# Side-chain edits in a minibinder against a DUF3077 protein

The target was a DUF3077 domain-containing protein from Gammaproteobacteria: MEKLKVDSELLKELVTAACKTAFRHRGSDHEPYVLGQLEATANMAYVLAAGNGNDELELLCQQLALDALDRFTDICGEVRPGSPRSNLTSSP

The starting design was a 77-residue minibinder: MSEEQKKLIEETAEELSEIYVEIAFKYKIDGREFYRRIQKKFFEEMKKSEDPEAVGLIFLKTVDKLNEKILERLEAQ

The predicted pose of the binder on its target:
């Protein structure tokens, strides 16, 4: 029985494409959907990358998911429930 | 990954993306909540699967194809 191993370069490719698509549609009526795609893609890629020991890809995916959420909130005027939105400083 | 697995993954992702684009426009779900709901279902399927990485890849390709279909439909409005 063969198990599929998802290559880290493929994961990075998919996440980068979603990021570029989101950037290209910035300010358009389509932006909520491309941001939703970016967040979902980054979250899944993070999960798959965690099995590959690629810390750099994990951090990128986490950052992009947070950036997508922050941008989505800005566009829609929604504040994520339970999130300290105002605390986006890089404090440990 | 075999050519047979690649074809199955691609065909599955295509079929799912066509189903999901119809749902997106029927219920007018906002973009973030829509993808989060799909992802939640895929995470549950990954927990049941003997090959969770294949399920994860199907998700990634489904979402990629779905986004293309959604953008096409929005442009036609």
């Amino acid at each position: 029985m063969e198990k599929l191993k998802v290559d880290s370069e493929l994961l990075k490719e998919l996440v980068t494409a979603a990021c570029k698509t989101a950037f290209r549609h910035r300010g358009s009526d389509h932006e909520p959907y491309v941001l939703g795609q970016l967040e979902a893609t980054a979250n899944m890629a993070y999960v798959l990358a965690a099995g590959n020991g690629n810390d750099e890809l994990e951090l990128l995916c986490q950052q992009l998911a947070l950036d997508a959420l922050d941008r989505f909130t800005d566009i829609c005027g929604e504040v994520r429930p339970g999130s300290p939105r105002s605390n986006l400083t890089s404090s440990p | 990954m075999s050519e047979e697995q690649k074809k199955l993954i691609e065909e599955t992702a295509e079929e799912l993306s066509e189903i999901y684009v119809e749902i997106a426009f029927k219920y007018k779900i906002d973009g973030r909540e829509f993808y989060r709901r799909i992802q939640k279902k895929f995470f549950e399927e990954m927990k049941k699967s003997e090959d969770p990485e294949a399920v994860g890849l199907i998700f990634l390709k489904t979402v990629d194809k779905l986004n293309e279909k959604i953008l096409e439909r929005l442009e036609a409005q």

The site comprised a loop near the target's N-terminus, Lys3 to Val6, and a helical surface including Tyr33, Gln37, Ala40 and Met44. Binder helices 2 and 3 covered that surface, and the region joining them met the target's loop. All structures and binding changes were computed, and none was measured in the laboratory. Each trial edited the parent sequence, the best design up to that point.

## Trial 1. F34L, E53Q and F59H

Predicted affinity for the F34L, E53Q and F59H variant went up, and it became the parent sequence. Binder Leu34 gained packing on target Tyr33, although Ile29 lost its hydrogen bond there. In helix 3, His59 kept the phenylalanine's contacts, while Gln53 added packing on target Leu4 and hydrogen bonds to the Val6 and Leu48 backbones. An amide can donate such bonds where a carboxylate cannot, but this trial isolated no single edit.

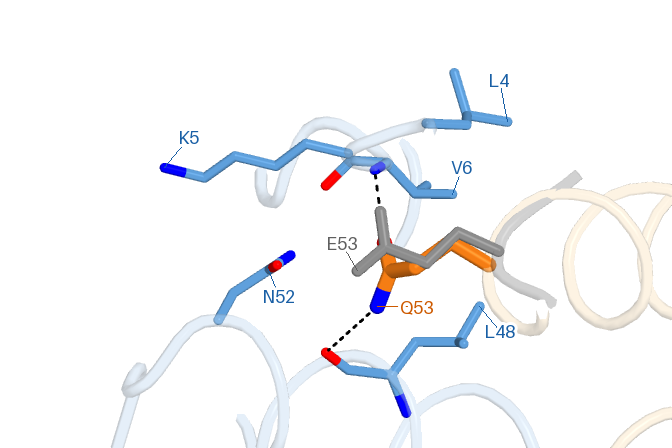
E53Q, with the old side chain gray, the new one orange, and target Leu4, Lys5, Val6, Leu48 and Asn52 blue. Only one of the repeated predictions is pictured each time, with dashes for its possible hydrogen bonds; some don't hold up in repeat predictions, and the text doesn't count them.

## Trial 2. D51I

With D51I, modelled binding deteriorated relative to the parent sequence. Asp51, in the binder's loop, had rested against target Lys3 and Leu4 and hydrogen-bonded to the Leu4 backbone. Isoleucine, with no polar group, made no lasting contact, and nearby Gln53 lost its bonds to the target backbone.

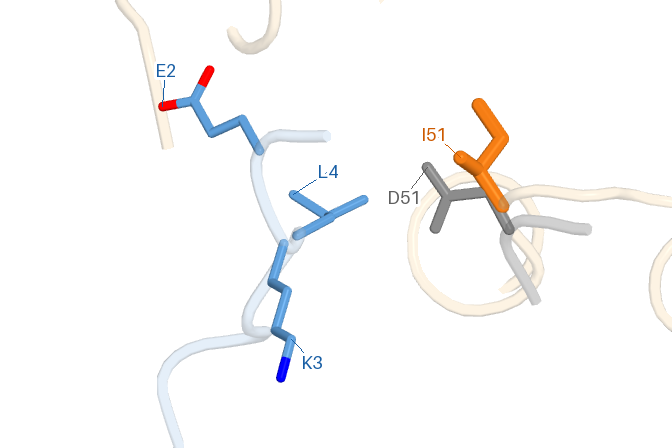
D51I beside target Glu2, Lys3 and Leu4.

## Trial 3. Q5A

When the binder took on Q5A, predicted binding was essentially unchanged, and the edit was not kept. Gln5, in helix 1, had only grazed target Leu4, so losing that contact probably cost little.

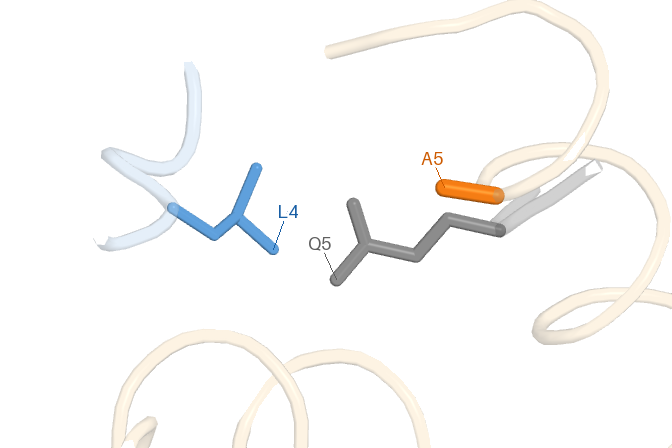
Q5A near target Leu4.

## Trial 4. R32E, Y35I and Q39D

Together, R32E, Y35I and Q39D were predicted to be severely detrimental. These helix 2 positions had contacted the target between Pro32 and Asn43, but the variant could not be placed reliably. Added negative charge near target Glu39 and removal of the aromatic ring were both plausible causes.

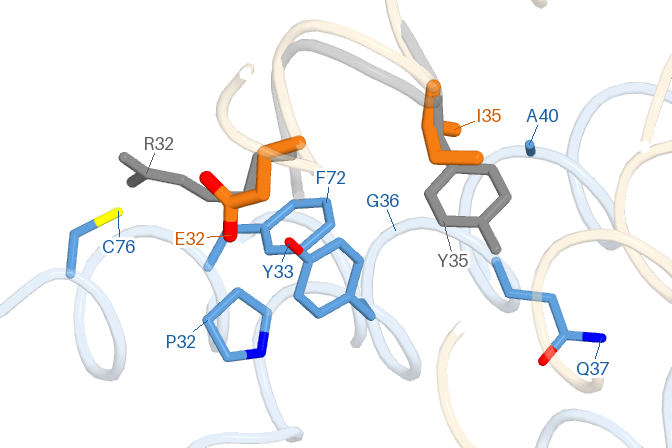
R32E and Y35I laid onto the parent's pose, with target residues including Pro32, Tyr33, Gly36 and Gln37.

## Trial 5. L57I and N67R

The computed change in binding for L57I with N67R was a decrease. In helix 3, position 57 exchanged target Leu4 and Val6 for Leu10, while Arg67 kept the bond to target Gln37 and reached Thr21 and Val34. Elsewhere, binder Tyr35 and Phe43 lost their packing on target Tyr33 and Met44, respectively. The new contacts apparently did not repay the rearrangement.

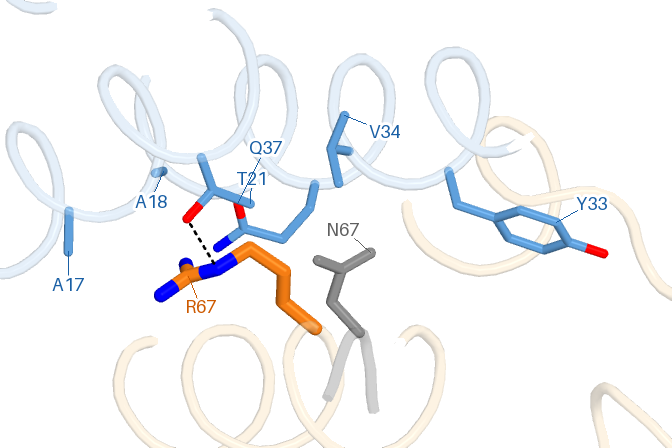
N67R among target residues including Thr21, Val34 and Gln37.

## Trial 6. Q53Y

With Q53Y, predicted binding went down. Tyrosine retained target Val6 and Leu48 and bonded to the Asp7 backbone, but gave up Leu4, Lys5 and the glutamine's hydrogen bonds. Binder Asp51 also lost its bond to target Leu4, suggesting that the ring fitted this loop poorly.

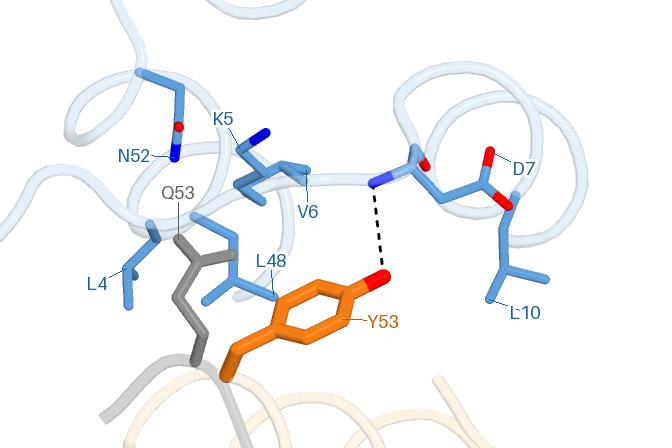
Q53Y with target residues including Val6, Asp7 and Leu48.

## Trial 7. Q39S

Predicted affinity for the Q39S variant rose, and the edit was carried forward. Gln39, in helix 2, had lain against target Ala40 and hydrogen-bonded to Asn43, whereas serine merely brushed Ala40. Binder Tyr35 and Val63 now packed on that alanine, so the smaller side chain may have let the helices settle together.

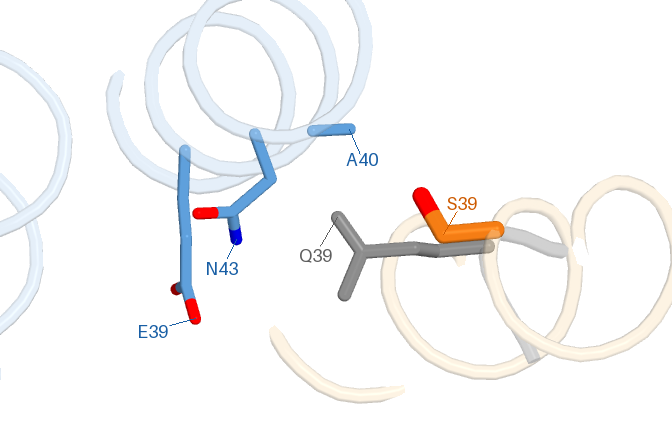
Q39S facing target Glu39, Ala40 and Asn43.

## Trial 8. R32I and D51I

With R32I and D51I, computed binding weakened relative to the parent sequence. Binder Ile32 kept the contact with target Phe72 and added a backbone hydrogen bond to Pro32. Ile51 again found no steady partner, and binder Gln53 lost its bond to target Val6. Since D51I had been unfavorable alone, the effect of R32I remained unclear.

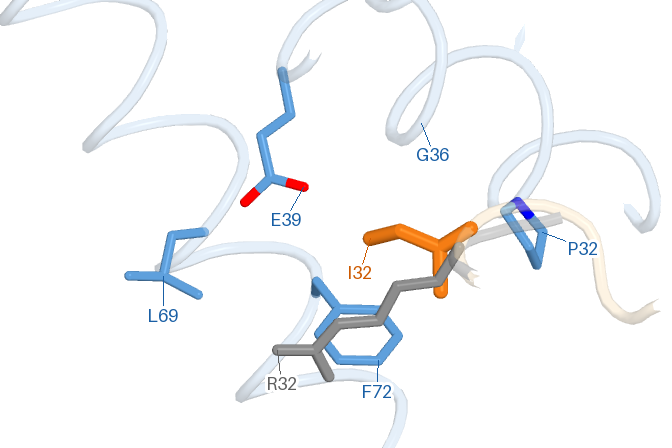
R32I with target residues including Pro32, Glu39 and Phe72.

## Trial 9. R32K

Giving the binder R32K produced no appreciable change in predicted binding, and arginine was retained. In this parent, Arg32 had simply packed against target Phe72. Lysine only skimmed target Pro32, while binder Gln53 regained its bond to the target's Leu48 backbone, perhaps offsetting the loss.

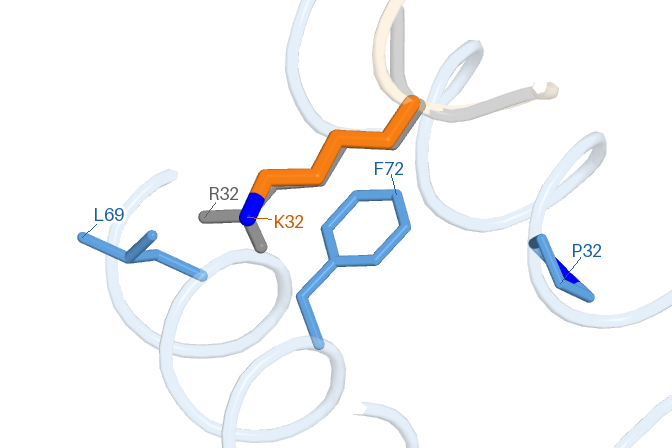
R32K near target Pro32, Leu69 and Phe72.

## Trial 10. D51Y

D51Y was predicted to be strongly detrimental. Binder Asp51 had only light contact with target Leu4 here, and tyrosine lay against target Met1 instead. As with isoleucine, binder Gln53 lost its bond to target Val6, suggesting that aspartate helped position its neighbor. The contacts did not explain the size of the loss.

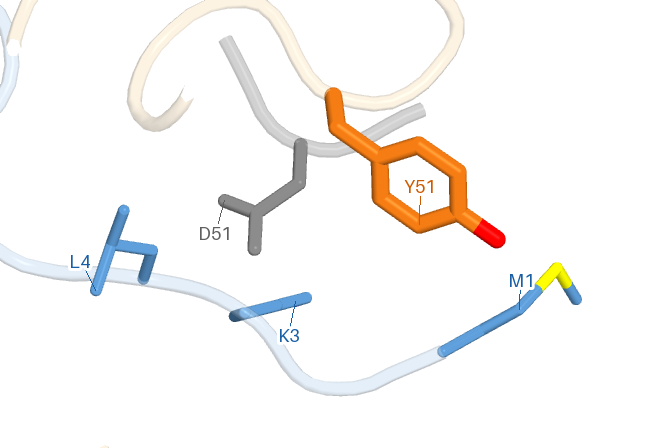
D51Y beside target Met1, Lys3 and Leu4.

## Trial 11. D30E and D64K

The computed change in binding for D30E with D64K was an increase, and both entered the parent sequence. Glu30, in a binder loop, newly grazed target Tyr33, and Lys64, in helix 3, added target Ala17 to faint contacts with Leu14 and Gln37. Binder Ala54 and Leu57 gained packing on target Leu4 and Leu10, respectively. The benefit may have been indirect and could not be assigned to either edit.

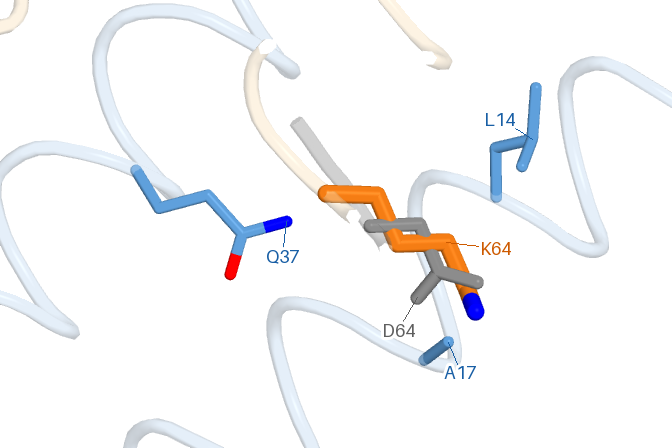
D64K near target Leu14, Ala17 and Gln37.

## Trial 12. I23E

With I23E, modelled binding went up, and the edit was kept. Neither residue at this helix 1 position made steady contact with the target, and binder Asn67 lost its hydrogen bond to target Gln37. The contacts left the gain unexplained.

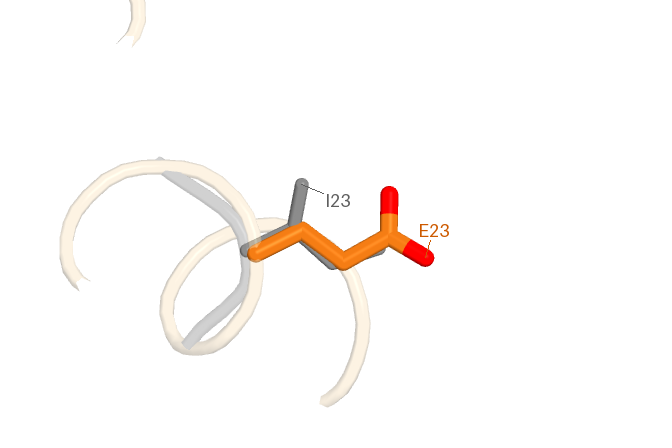
I23E, with no target residue close enough to be drawn.

## Trial 13. Q5F, G31F and N67L

Predicted affinity for the Q5F, G31F and N67L variant fell sharply, and no dependable complex emerged. Binder Gln5 had lain near target Leu4, Gly31 near target Pro32 and Tyr33, and Asn67 against target Val34 and Gln37. A ring replacing glycine may have crowded the interface, though the other edits could also have contributed.

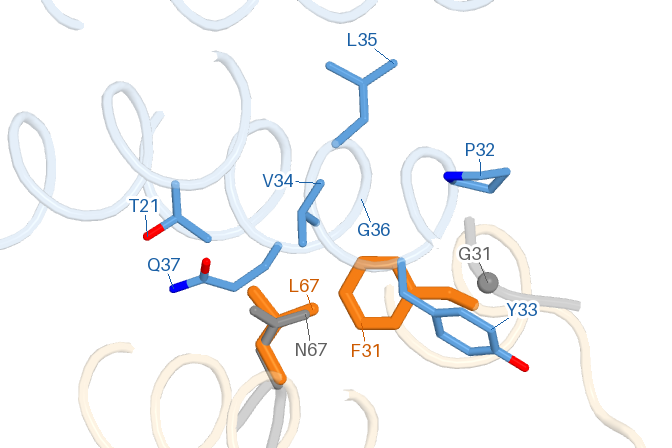
N67L and G31F laid onto the parent's pose, with target residues including Pro32, Tyr33, Val34 and Gln37.

## Trial 14. Y35W

With Y35W, predicted binding deteriorated relative to the parent sequence. Binder Tyr35 had spanned target Tyr33, Gly36, Gln37 and Ala40. Tryptophan bonded to the Tyr33 backbone but packed only on Gly36 and Gln37, and binder Ile29 lost its bond to Tyr33. The shallow surface left by glycine and alanine probably suited the smaller ring.

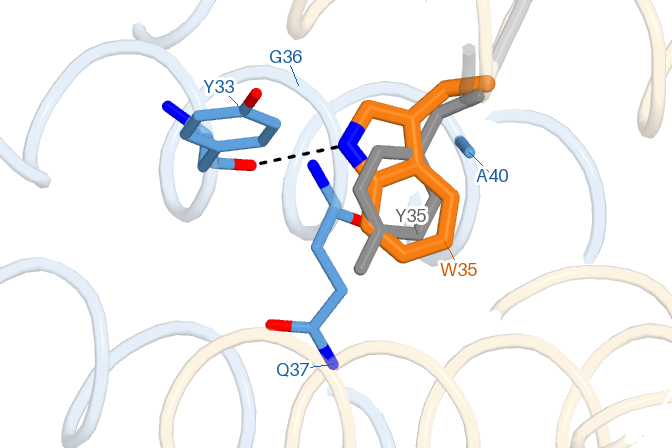
Y35W against target Tyr33, Gly36, Gln37 and Ala40.

## Trial 15. Q53E

When the binder took on Q53E, the result was a loss of predicted binding. The restored glutamate kept target Lys5 and Val6 but lost Leu4, Leu48 and the Val6 backbone bond, and binder Asp51 lost its bond to Leu4. Because these side chains are similar in size, the reversion pointed to the value of the neutral amide.

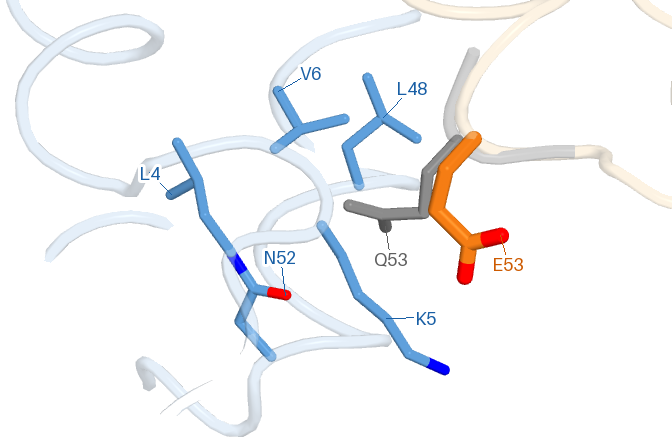
Q53E with target Leu4, Lys5, Val6, Leu48 and Asn52.

## Trial 16. R32K

R32K, applied to the newer parent sequence, was predicted to be detrimental. Binder Arg32 now formed a salt bridge with target Glu39, which lysine lost while keeping Phe72. The parent in trial 9 had lacked this bridge, which may explain why the same edit was neutral there.

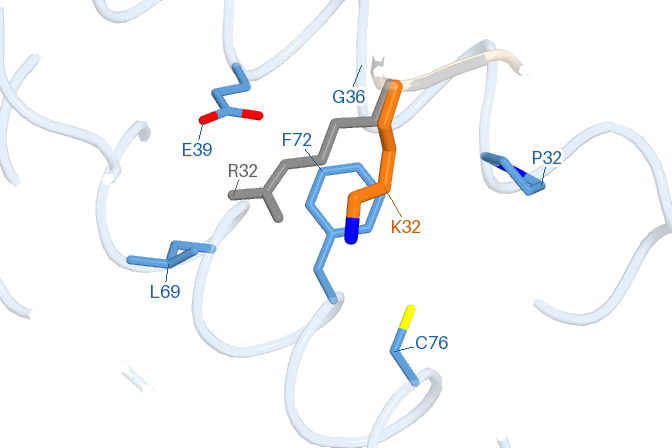
R32K with target residues including Glu39, Leu69 and Phe72.

## Trial 17. Q53V and E75N

The computed change in binding for Q53V with E75N was a decrease. Asn75, late in helix 3, turned a faint contact with target His30 into a hydrogen bond. Valine kept only target Leu4 and Val6, and binder positions 51 and 53 both lost their bonds to the target backbone. This resembled the other Gln53 replacements, although valine was not tested alone.

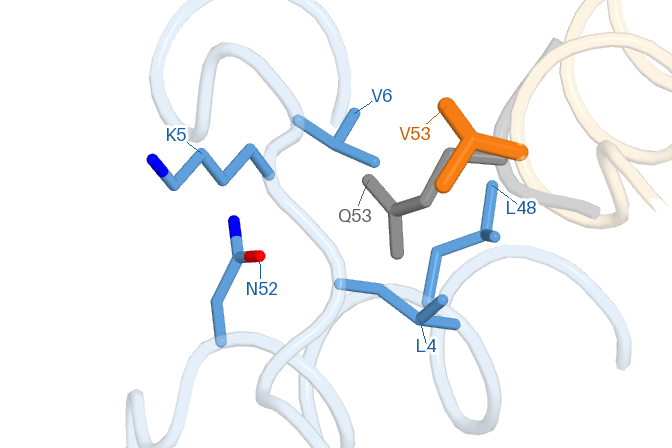
Q53V with target Leu4, Lys5, Val6, Leu48 and Asn52.

## Trial 18. M46I

With M46I, predicted binding declined. Both side chains packed from helix 2 onto target Met44, so the contacts offered no explanation. Flexible methionine may have fitted better than β-branched isoleucine.

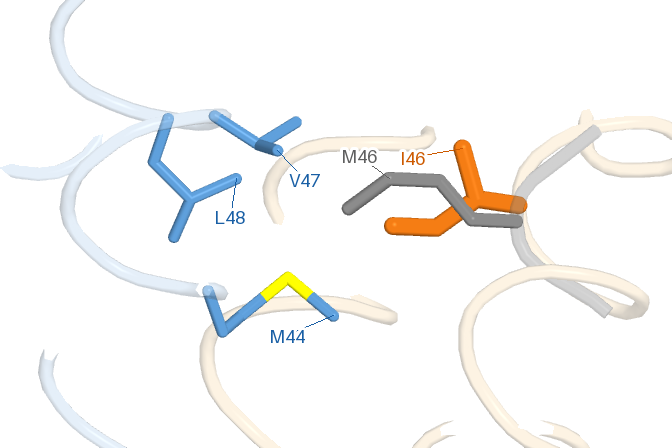
M46I beside target Met44, Val47 and Leu48.

## The final design and the target's preferences

The best design carried I23E, D30E, F34L, Q39S, E53Q, F59H and D64K. Its interface was confidently modelled, and its predicted binding was far better than that of the starting design.

Its sequence was: MSEEQKKLIEETAEELSEIYVEEAFKYKIEGRELYRRISKKFFEEMKKSEDPQAVGLIHLKTVKKLNEKILERLEAQ

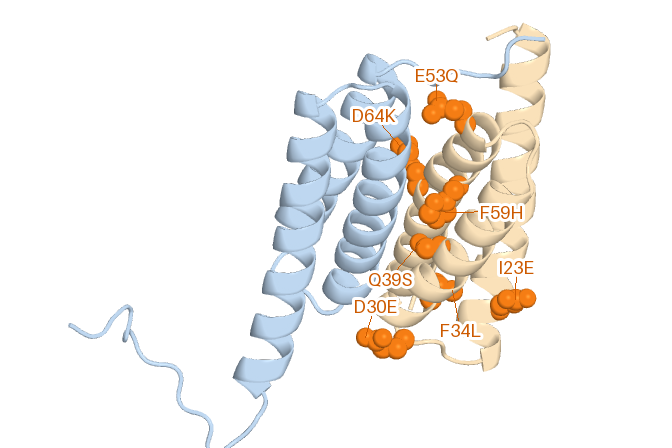
The final complex, with the target pale blue, the binder pale orange and side chains differing from the start as orange spheres.

At the target's Lys3 to Val6 loop, the predictions favored polar binder side chains able to bond to backbone, namely Asp51 and Gln53. Along helix 2, they favored arginine at 32 within reach of target Glu39, tyrosine at 35 across target Gly36, a small serine at 39 opposite target Ala40, and methionine at 46 against target Met44. Binder Phe43, Leu60, Ile70, Leu71 and Leu74 supplied further hydrophobic packing but were never varied.

The predictions disfavored isoleucine or tyrosine at binder position 51, glutamate or tyrosine at 53, tryptophan at 35 and isoleucine at 46. They also weighed heavily against two combinations: acidic residues at 32 and 39 with loss of the ring at 35, and large hydrophobic residues at 5, 31 and 67.